# Side-chain substitutions in a minibinder against phosphatase PhoE

The target is phosphatase PhoE from Insulibacter thermoxylanivorax.

Target sequence: MTILGLIRHGVTDWNAAGKIQGQTDIPLNSEGRRQAEVLADWLQQDGIPWDAIYSSDLQRAYKTASIIADTLQLPQVQIDPRIRERSFGHAEGLTAEERVARYGESLEGAGMEAEERIIARGKQFLDDLLSAKSGKRILIVSHGGFLKRFNKLLIPDLPDAYIDNASLTIVKQEGNGWALKLHNFVAHRIRD

Starting binder sequence: MIKELIKAAMEAQTPLRRRALVYSIIEFINPEPFDEYSKVLNKLSDEEIEEVLEYLRKNYGFN

Predicted structure:
């Protein structure tokens, strides 16, 4: 049965500054690289024999995935732009205070990507992945807003929860559904 | 969901995975943004983690 390991990229300077990133291509910072290294080491010790790793084409996700792939000696990271973060349009680069002042809490007028579009590209990616990688153990490195929706496609009853940077969620295919095996695990908090 | 995580923790093949699952279960039950629980859990031995898991199983895993 298929196993998915779902990872949010490590921290960036815009995460630290509370700025909305969306599809703005902000790189990992040094702490984000450290977080990816800690998670990679944990995955290696955990011992699931992962088969492949996917990433969005945004560099923060790709670099997180590359660090993990190097440690686990996985094949080249497979890039898929369908697993990018939600686009926040003109709100990208704003802090929470700035975006509320400019657009209000709903962000109307910012040109934000529609909820339905995020869900649709996630479904398309999942369908293609399951066709190509049935019965495999696959790591997927993506973004908080995307994974919030993607995880609910897999487990519809999953409570809304914040997804931490460099966190890991593991789901295993069971029948026509998915069983949760690990949720929002943050390896760098354990290795204090 | 908690029952599924507790089941996964009971089935865990290594102390490393079991510890990660106990941490995940506690954060799921108490989604506070403050990480005070992680500091306490980090100081526990693997045996103490198994005691926490048994407490979680008894109080959250039944039905």
């Amino acid at each position: 049965m298929t196993i998915l390991g779902l990872i949010r990229h490590g921290v960036t300077d815009w995460n630290a500054a509370g700025k909305i990133q969306g599809q703005t291509d902000i790189p990992l910072n040094s702490e984000g690289r450290r977080q990816a290294e800690v998670l990679a080491d944990w995955l290696q010790q955990d011992g699931i024999p992962w088969d492949a790793i996917y990433s969005s084409d945004l560099q923060r996700a790709y670099k997180t995935a590359s660090i993990i792939a190097d440690t686990l000696q996985l094949p080249q990271v497979q890039i898929d732009p369908r697993i990018r973060e939600r686009s926040f349009g003109h709100a990208e680069g704003l802090t929470a205070e700035e975006r509320v002042a400019r657009y209000g809490e709903s962000l109307e007028g910012a040109g934000m990507e529609a909820e339905e579009r995020i869900i649709a590209r996630g479904k398309q990616f999942l369908d293609d992945l399951l066709s190509a990688k049935s019965g495999k153990r696959i790591l997927i490195v993506s973004h908080g807003g995307f994974l919030k929706r993607f995880n609910k496609l897999l487990i519809p009853d999953l409570p809304d929860a914040y997804i931490d940077n460099a966190s890991l969620t593991i789901v295993k295919q069971e029948g026509n559904g998915w069983a949760l095996k690990l949720h929002n695990f943050v390896a760098h908090r354990i290795r204090d | 969901m908690i029952k599924e995580l507790i089941k996964a923790a009971m089935e865990a093949q290594t102390p490393l995975r079991r510890r990660a699952l106990v941490y995940s279960i506690i954060e799921f039950i108490n989604p506070e943004p403050f990480d005070e629980y992680s500091k306490v859990l980090n100081k526990l031995s693997d045996e103490e983690i198994e005691e926490v898991l048994e407490y979680l199983r008894k109080n959250y895993g039944f039905n």

Every structure and every effect on binding described here is computed, not measured.

## Round 1: F28L

What would you expect F28L to do to the strength of binding, if anything?

Result: Probably nothing; predicted binding is about the same, and the starting design remains the parent. The binder's Phe28, in helix 2, rests against the target's Pro159. Leucine keeps that contact and adds the target's His183, while the binder's Ala8 loses touch with the target's Lys181. An aromatic ring appears unnecessary here.

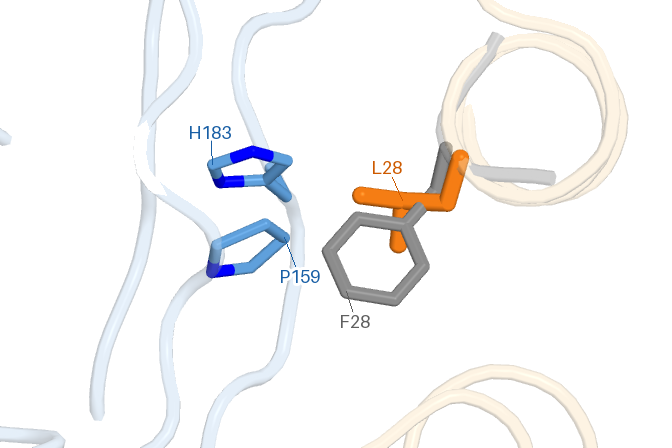
F28L beside the target's Pro159 and His183, with the old side chain in gray, the new one in orange and target residues in blue. In every panel, a dashed line is a polar contact in that particular model; the description keeps to bonds found in a majority of the models.

## Round 2: A8I + S24A

Assume A8I + S24A is introduced. Is binding predicted to drop?

Result: Yes, sharply, and the pair is discarded. In the parent, Ala8 of helix 1 sits against the target's Lys181, and Ser24 of helix 2 hydrogen-bonds to the backbone of the target's His183. The variant cannot be placed reliably on the target. Isoleucine may crowd a tight spot, and alanine lacks serine's hydroxyl, but their effects cannot be separated.

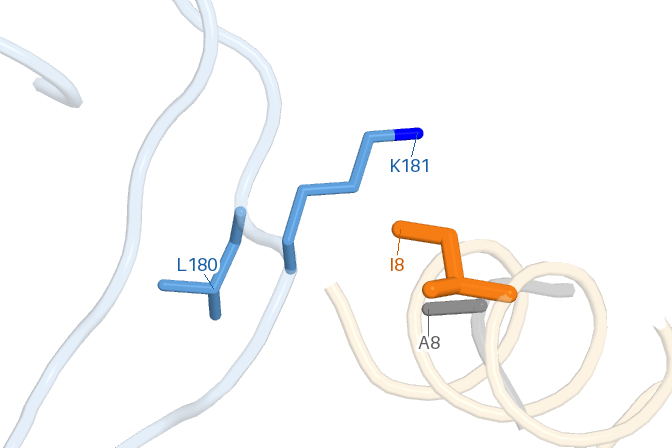
A8I near the target's Leu180 and Lys181, with the variant laid onto the parent's pose.

## Round 3: S38L

True or false: relative to the parent, S38L would favor binding?

Result: True, as predicted, and S38L joins the parent. The binder's Ser38, in helix 3, only grazes the target's Arg189, whereas leucine settles against it. Arginine has a hydrocarbon stretch beneath its charged tip, which a larger nonpolar neighbor can plausibly cover better than serine does.

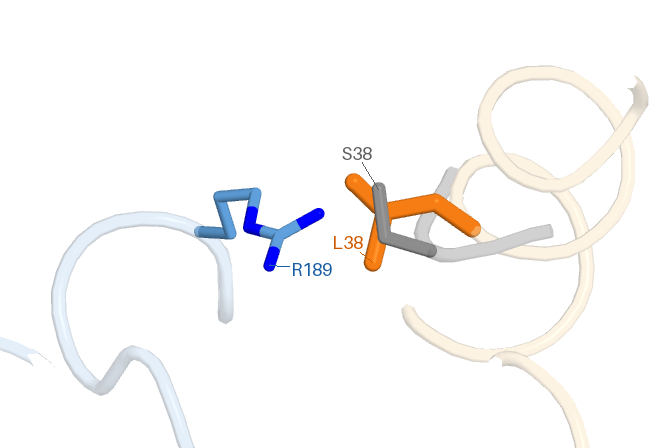
S38L beside the target's Arg189.

## Round 4: L16P + L38A

Does L16P + L38A disrupt the binder's association with the target?

Result: Yes, predicted association is severely disrupted, and the parent stays. The binder's Leu16, early in helix 2, lies against the target's Trp42, Gln45 and Asp46, while its Leu38 covers the target's Arg189. No dependable bound arrangement emerges for the variant. Both substitutions remove nonpolar bulk, and proline also restricts the backbone, so either could contribute.

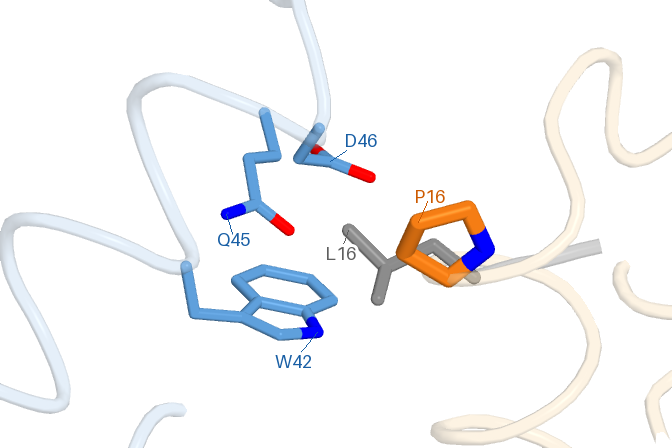
L16P beside the target's Trp42, Gln45 and Asp46.

## Round 5: L21P

Should L21P be avoided?

Result: Yes, predicted binding drops steeply, so the parent keeps Leu21. This binder residue sits within helix 2 and touches the target's Leu182. With proline there, the binder's placement becomes uncertain. Proline cannot donate the backbone hydrogen bond a helix needs, so it probably distorts a segment that presents several interface residues.

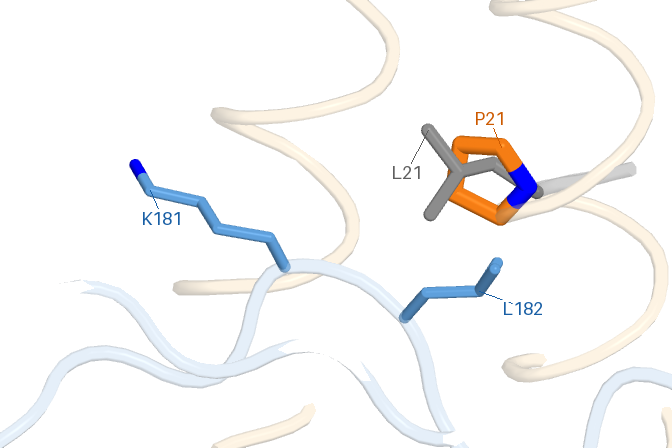
L21P near the target's Lys181 and Leu182.

## Round 6: L5D

How would you expect L5D to affect the strength of binding?

Result: It probably weakens it greatly, and it is set aside. The binder's Leu5, in helix 1, nestles against the target's Leu180, Leu182 and His183. The aspartate variant yields no trustworthy complex. A likely reason is that a short, charged side chain cannot replace leucine's nonpolar surface and is costly to hide from water.

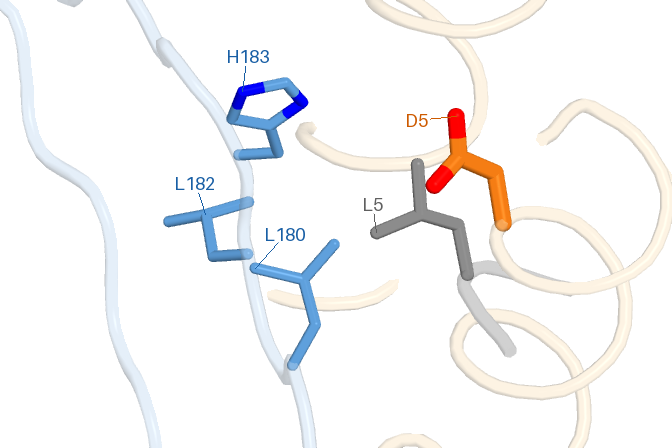
L5D beside the target's Leu180, Leu182 and His183.

## Round 7: E27K

Suppose E27K is introduced. Is binding predicted to drop?

Result: No, it is predicted to rise, and the parent takes on Lys27. The binder's Glu27, in helix 2, forms a salt bridge with the target's Arg189 but sits close to the like-charged Asp164. Lysine pairs with Asp164 and hydrogen-bonds to the backbone of the target's Asn184. Meanwhile, the binder's Asp35 picks up a salt bridge with Arg189. The charge reversal seems to turn repulsion into attraction without leaving the arginine unpartnered.

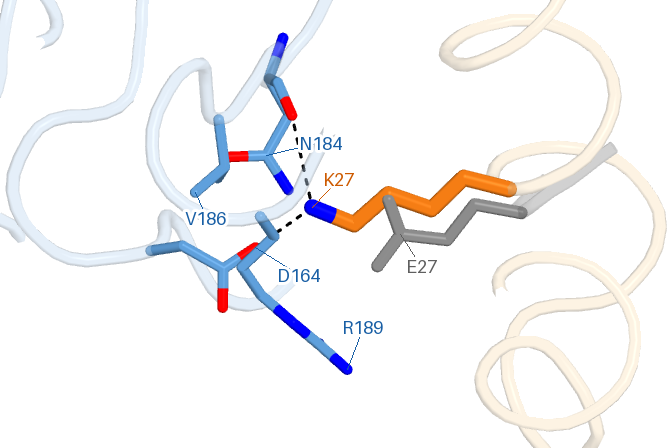
E27K among the target's Asp164, Asn184, Val186 and Arg189.

## Round 8: L21T + N42D

True or false: L21T + N42D would favor binding over the parent?

Result: True, according to the prediction, and both substitutions are kept. In helix 3, the binder's Asn42 touches the target's Ile190 and Arg191 and hydrogen-bonds to the latter's backbone. Aspartate trades these contacts for a salt bridge with the target's Arg189. In helix 2, Thr21 only brushes the target's Lys181 and Leu182, where Leu21 sat firmly against Leu182.

Elsewhere, the binder's Met1 shifts from the target's Ile155 to Pro159, its Tyr23 leaves Ile190, and its Phe28 leaves His183. The new charge pair is a plausible source of the gain, but neither substitution is tested alone. Position 21 evidently can do without leucine, which fits a backbone explanation for L21P.

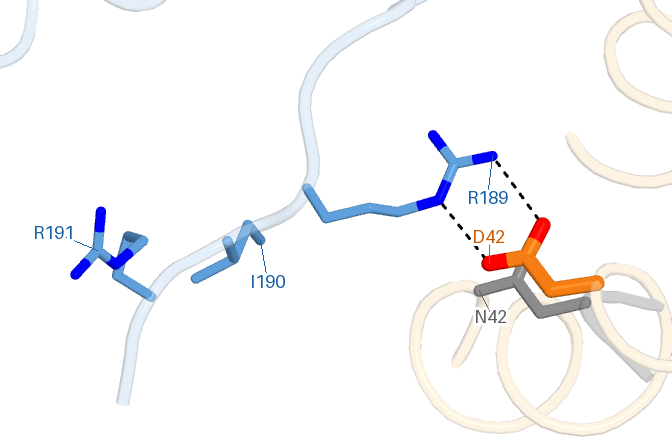
N42D near the target's Arg189, Ile190 and Arg191.

## Round 9: E4Q

Does E4Q disrupt association with the target?

Result: No, predicted association is essentially unaffected, and the parent keeps Glu4. This helix 1 residue lies along the target's Ala179 and Leu180 and hydrogen-bonds to the Leu180 backbone. Glutamine gives up the close packing but retains the hydrogen bond, suggesting that the bond matters more than the negative charge.

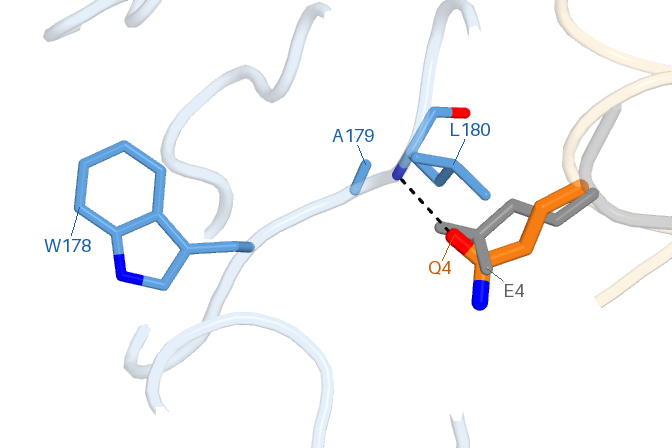
E4Q beside the target's Trp178, Ala179 and Leu180.

## Round 10: L5T

Should L5T be avoided?

Result: Yes, predicted binding falls a long way, and Leu5 stays. The binder's contacts from this position to the target's Leu180, Leu182 and His183 give way to a complex too uncertain to interpret. Threonine is uncharged, so charge alone cannot explain the position's sensitivity. Like aspartate, it is smaller and more polar than leucine, and probably fills this nonpolar patch poorly.

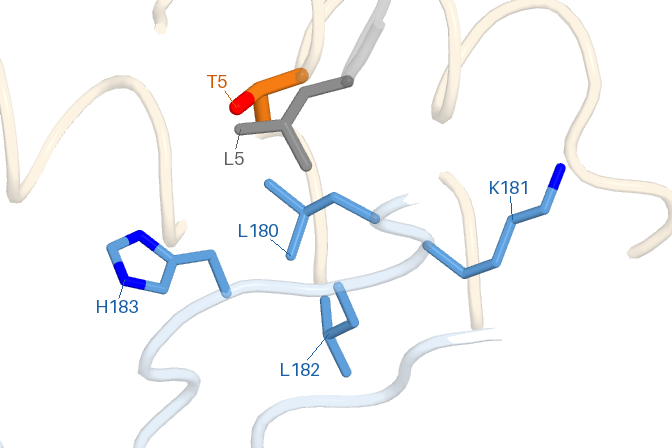
L5T beside the target's Leu180, Lys181, Leu182 and His183.

## Round 11: L5E + R17K

What do you expect L5E + R17K to do to binding strength?

Result: Probably weaken it severely, so neither substitution is adopted. No reliable binding mode is found. Glutamate puts a charge where the binder's Leu5 meets the target's leucines, while lysine replaces Arg17, the helix 2 residue that forms a salt bridge with the target's Asp46. Given the earlier rounds at position 5, L5E is the likelier cause, though the effect of R17K alone is unknown.

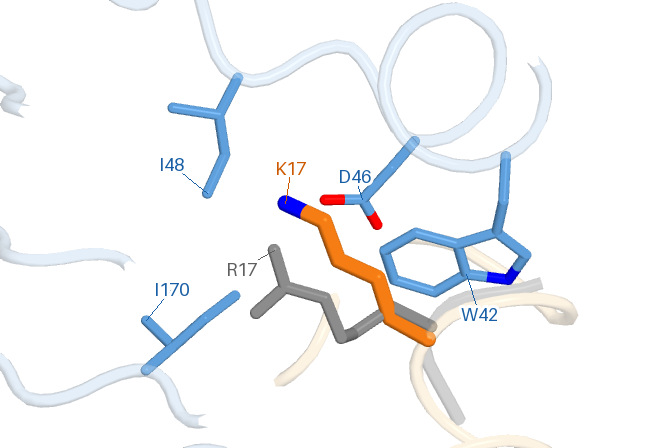
R17K near the target's Trp42, Asp46, Ile48 and Ile170, with the variant laid onto the parent's pose.

## Round 12: K27Y

Assume K27Y is introduced. Is binding predicted to drop?

Result: Yes, by a wide margin, and the parent retains Lys27. Tyrosine loses the salt bridge to the target's Asp164 and the hydrogen bond to the Asn184 backbone, merely skimming those residues and Arg189. The binder's Asp42 also loses its salt bridge to Arg189, and the return of the binder's Tyr23 to the target's Ile190 does not compensate. Lysine outperforms both glutamate and tyrosine, which points to a preference for positive charge here.

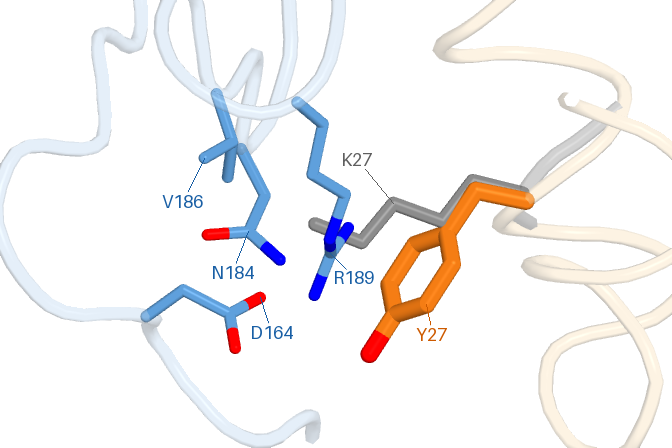
K27Y among the target's Asp164, Asn184, Val186 and Arg189.

## Round 13: F28I + P33N

True or false: compared with the parent, F28I + P33N would favor binding?

Result: True; predicted binding improves, and both substitutions enter the parent. The binder's Phe28 leans on the target's Pro159, whereas Ile28 makes only glancing contact with the target's His183. Position 33, in the binder's helix 3, has no consistent target contact as either proline or asparagine. The binder's Leu5 also loses touch with His183. These contacts do not explain the gain, and neither substitution can be credited alone.

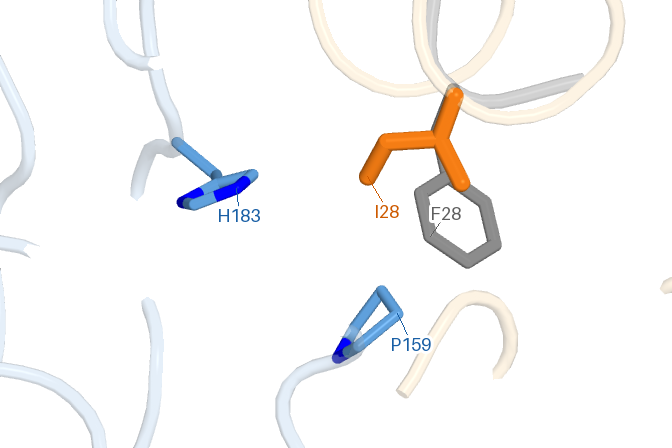
F28I near the target's Pro159 and His183.

## Round 14: A20K + S24T

Does A20K + S24T disrupt association with the target?

Result: Yes, the predicted disruption is large, and the parent is unchanged. The binder's Ala20, in helix 2, fits against the target's Trp42 and Phe185, and Ser24 bonds to the target's His183 backbone one turn later. The variant has no well-defined placement. Lysine may be too long and polar for the aromatic site, while threonine keeps a hydroxyl but adds a branch that could hinder its approach. Either or both may be responsible.

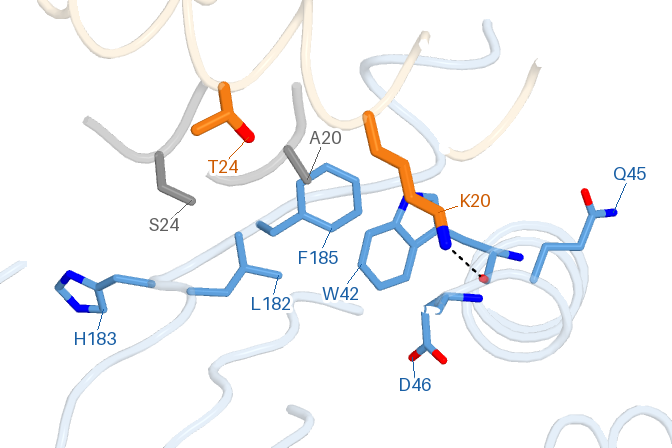
A20K + S24T near the target's Trp42, Gln45, Asp46, Leu182, His183 and Phe185.

## Round 15: E4K

Should E4K be avoided?

Result: Yes, predicted binding drops, and Glu4 stays. Lysine forms a salt bridge with the target's Asp157 but abandons Ala179 and Leu180, including the backbone hydrogen bond. Glutamate and glutamine both make that bond and fare alike, so it seems worth more than the new charge pair.

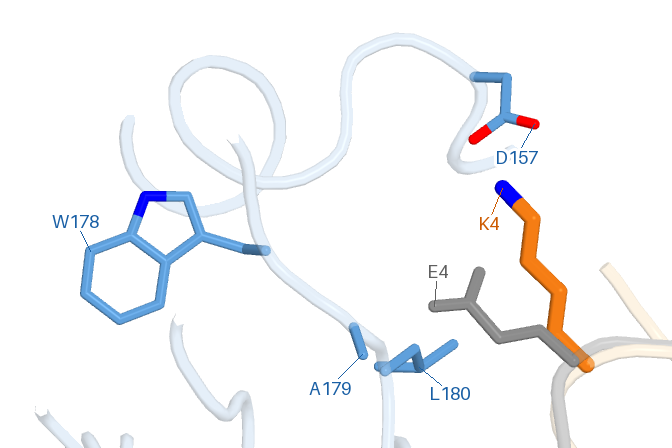
E4K near the target's Asp157, Trp178, Ala179 and Leu180.

## Round 16: R17Q

What effect, if any, would you expect R17Q to have on binding strength?

Result: It probably weakens it, so the parent keeps Arg17. The binder's arginine forms a salt bridge with the target's Asp46, and glutamine reaches the same residue with only a neutral hydrogen bond. The lost charge attraction is the likely cost.

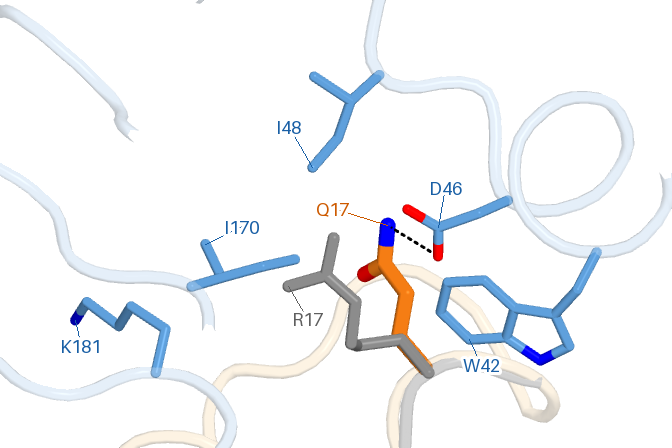
R17Q near the target's Trp42, Asp46, Ile48, Ile170 and Lys181.

## Round 17: L16Q

Suppose L16Q is introduced. Is binding predicted to drop?

Result: Yes, it is predicted to drop, and Leu16 is retained. Glutamine still touches the target's Trp42 and adds a hydrogen bond to its backbone, but loses leucine's contacts with Gln45 and Asp46. Broad nonpolar coverage of this target helix appears more useful than the added polar bond.

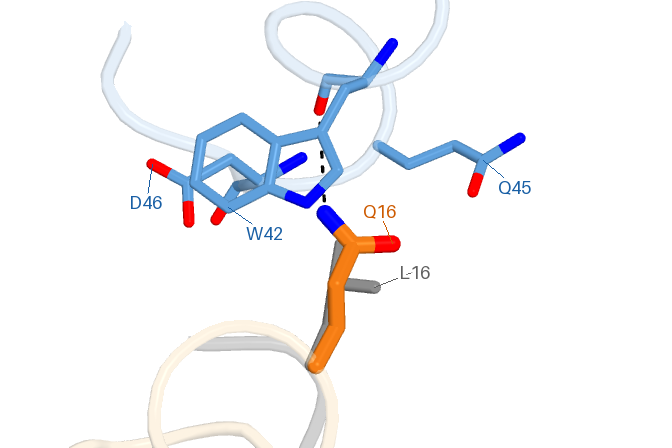
L16Q beside the target's Trp42, Gln45 and Asp46.

## Round 18: L16P + L38V

True or false: relative to the parent, L16P + L38V would favor binding?

Result: False; it is predicted to disfavor binding strongly, and the parent stands. The variant has no dependable position on the target. Proline again replaces the binder leucine that covers the target's Trp42, and valine shortens the one against the target's Arg189. L16P is common to this round and round 4, making it the main suspect, but position 38 changes both times too.

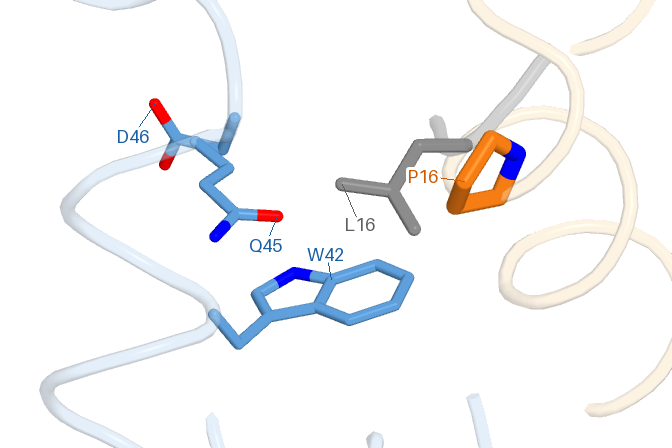
L16P next to the target's Trp42, Gln45 and Asp46.

## The resulting design

The best design is the parent established in round 13, carrying L21T + E27K + F28I + P33N + S38L + N42D. Its modelled interface is confident, and its predicted binding is far better than that of the starting design.

Final binder sequence: MIKELIKAAMEAQTPLRRRATVYSIIKIINPENFDEYLKVLDKLSDEEIEEVLEYLRKNYGFN

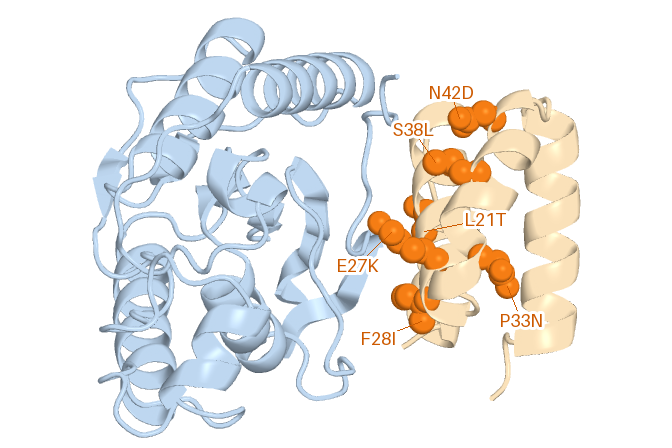
The whole complex, with the target in pale blue, the binder in pale orange and the side chains that differ from the start as orange spheres.

## What PhoE wants from a binder

The predictions favor leucine at binder position 5, against the target's Leu180 and Leu182, and at position 16, against the target's Trp42, Gln45 and Asp46. Leucine is also preferred to serine at position 38, along the target's Arg189.

They favor matched charges, with the binder's Arg17 facing the target's Asp46 and its Lys27 facing Asp164. The binder's Asp42 pairs with Arg189, though its benefit is seen only together with L21T. Position 4 is best served by glutamate or glutamine, which bond to the target's Leu180 backbone.

The binder's small Ala8, Ala20 and Ser24 are safest left alone, although the evidence comes only from paired substitutions. Positions 21 and 28 allow more choice. The predictions argue against polar residues at positions 5 and 16, proline in helix 2, lysine at position 4, and removal of the positive charge at position 17 or 27.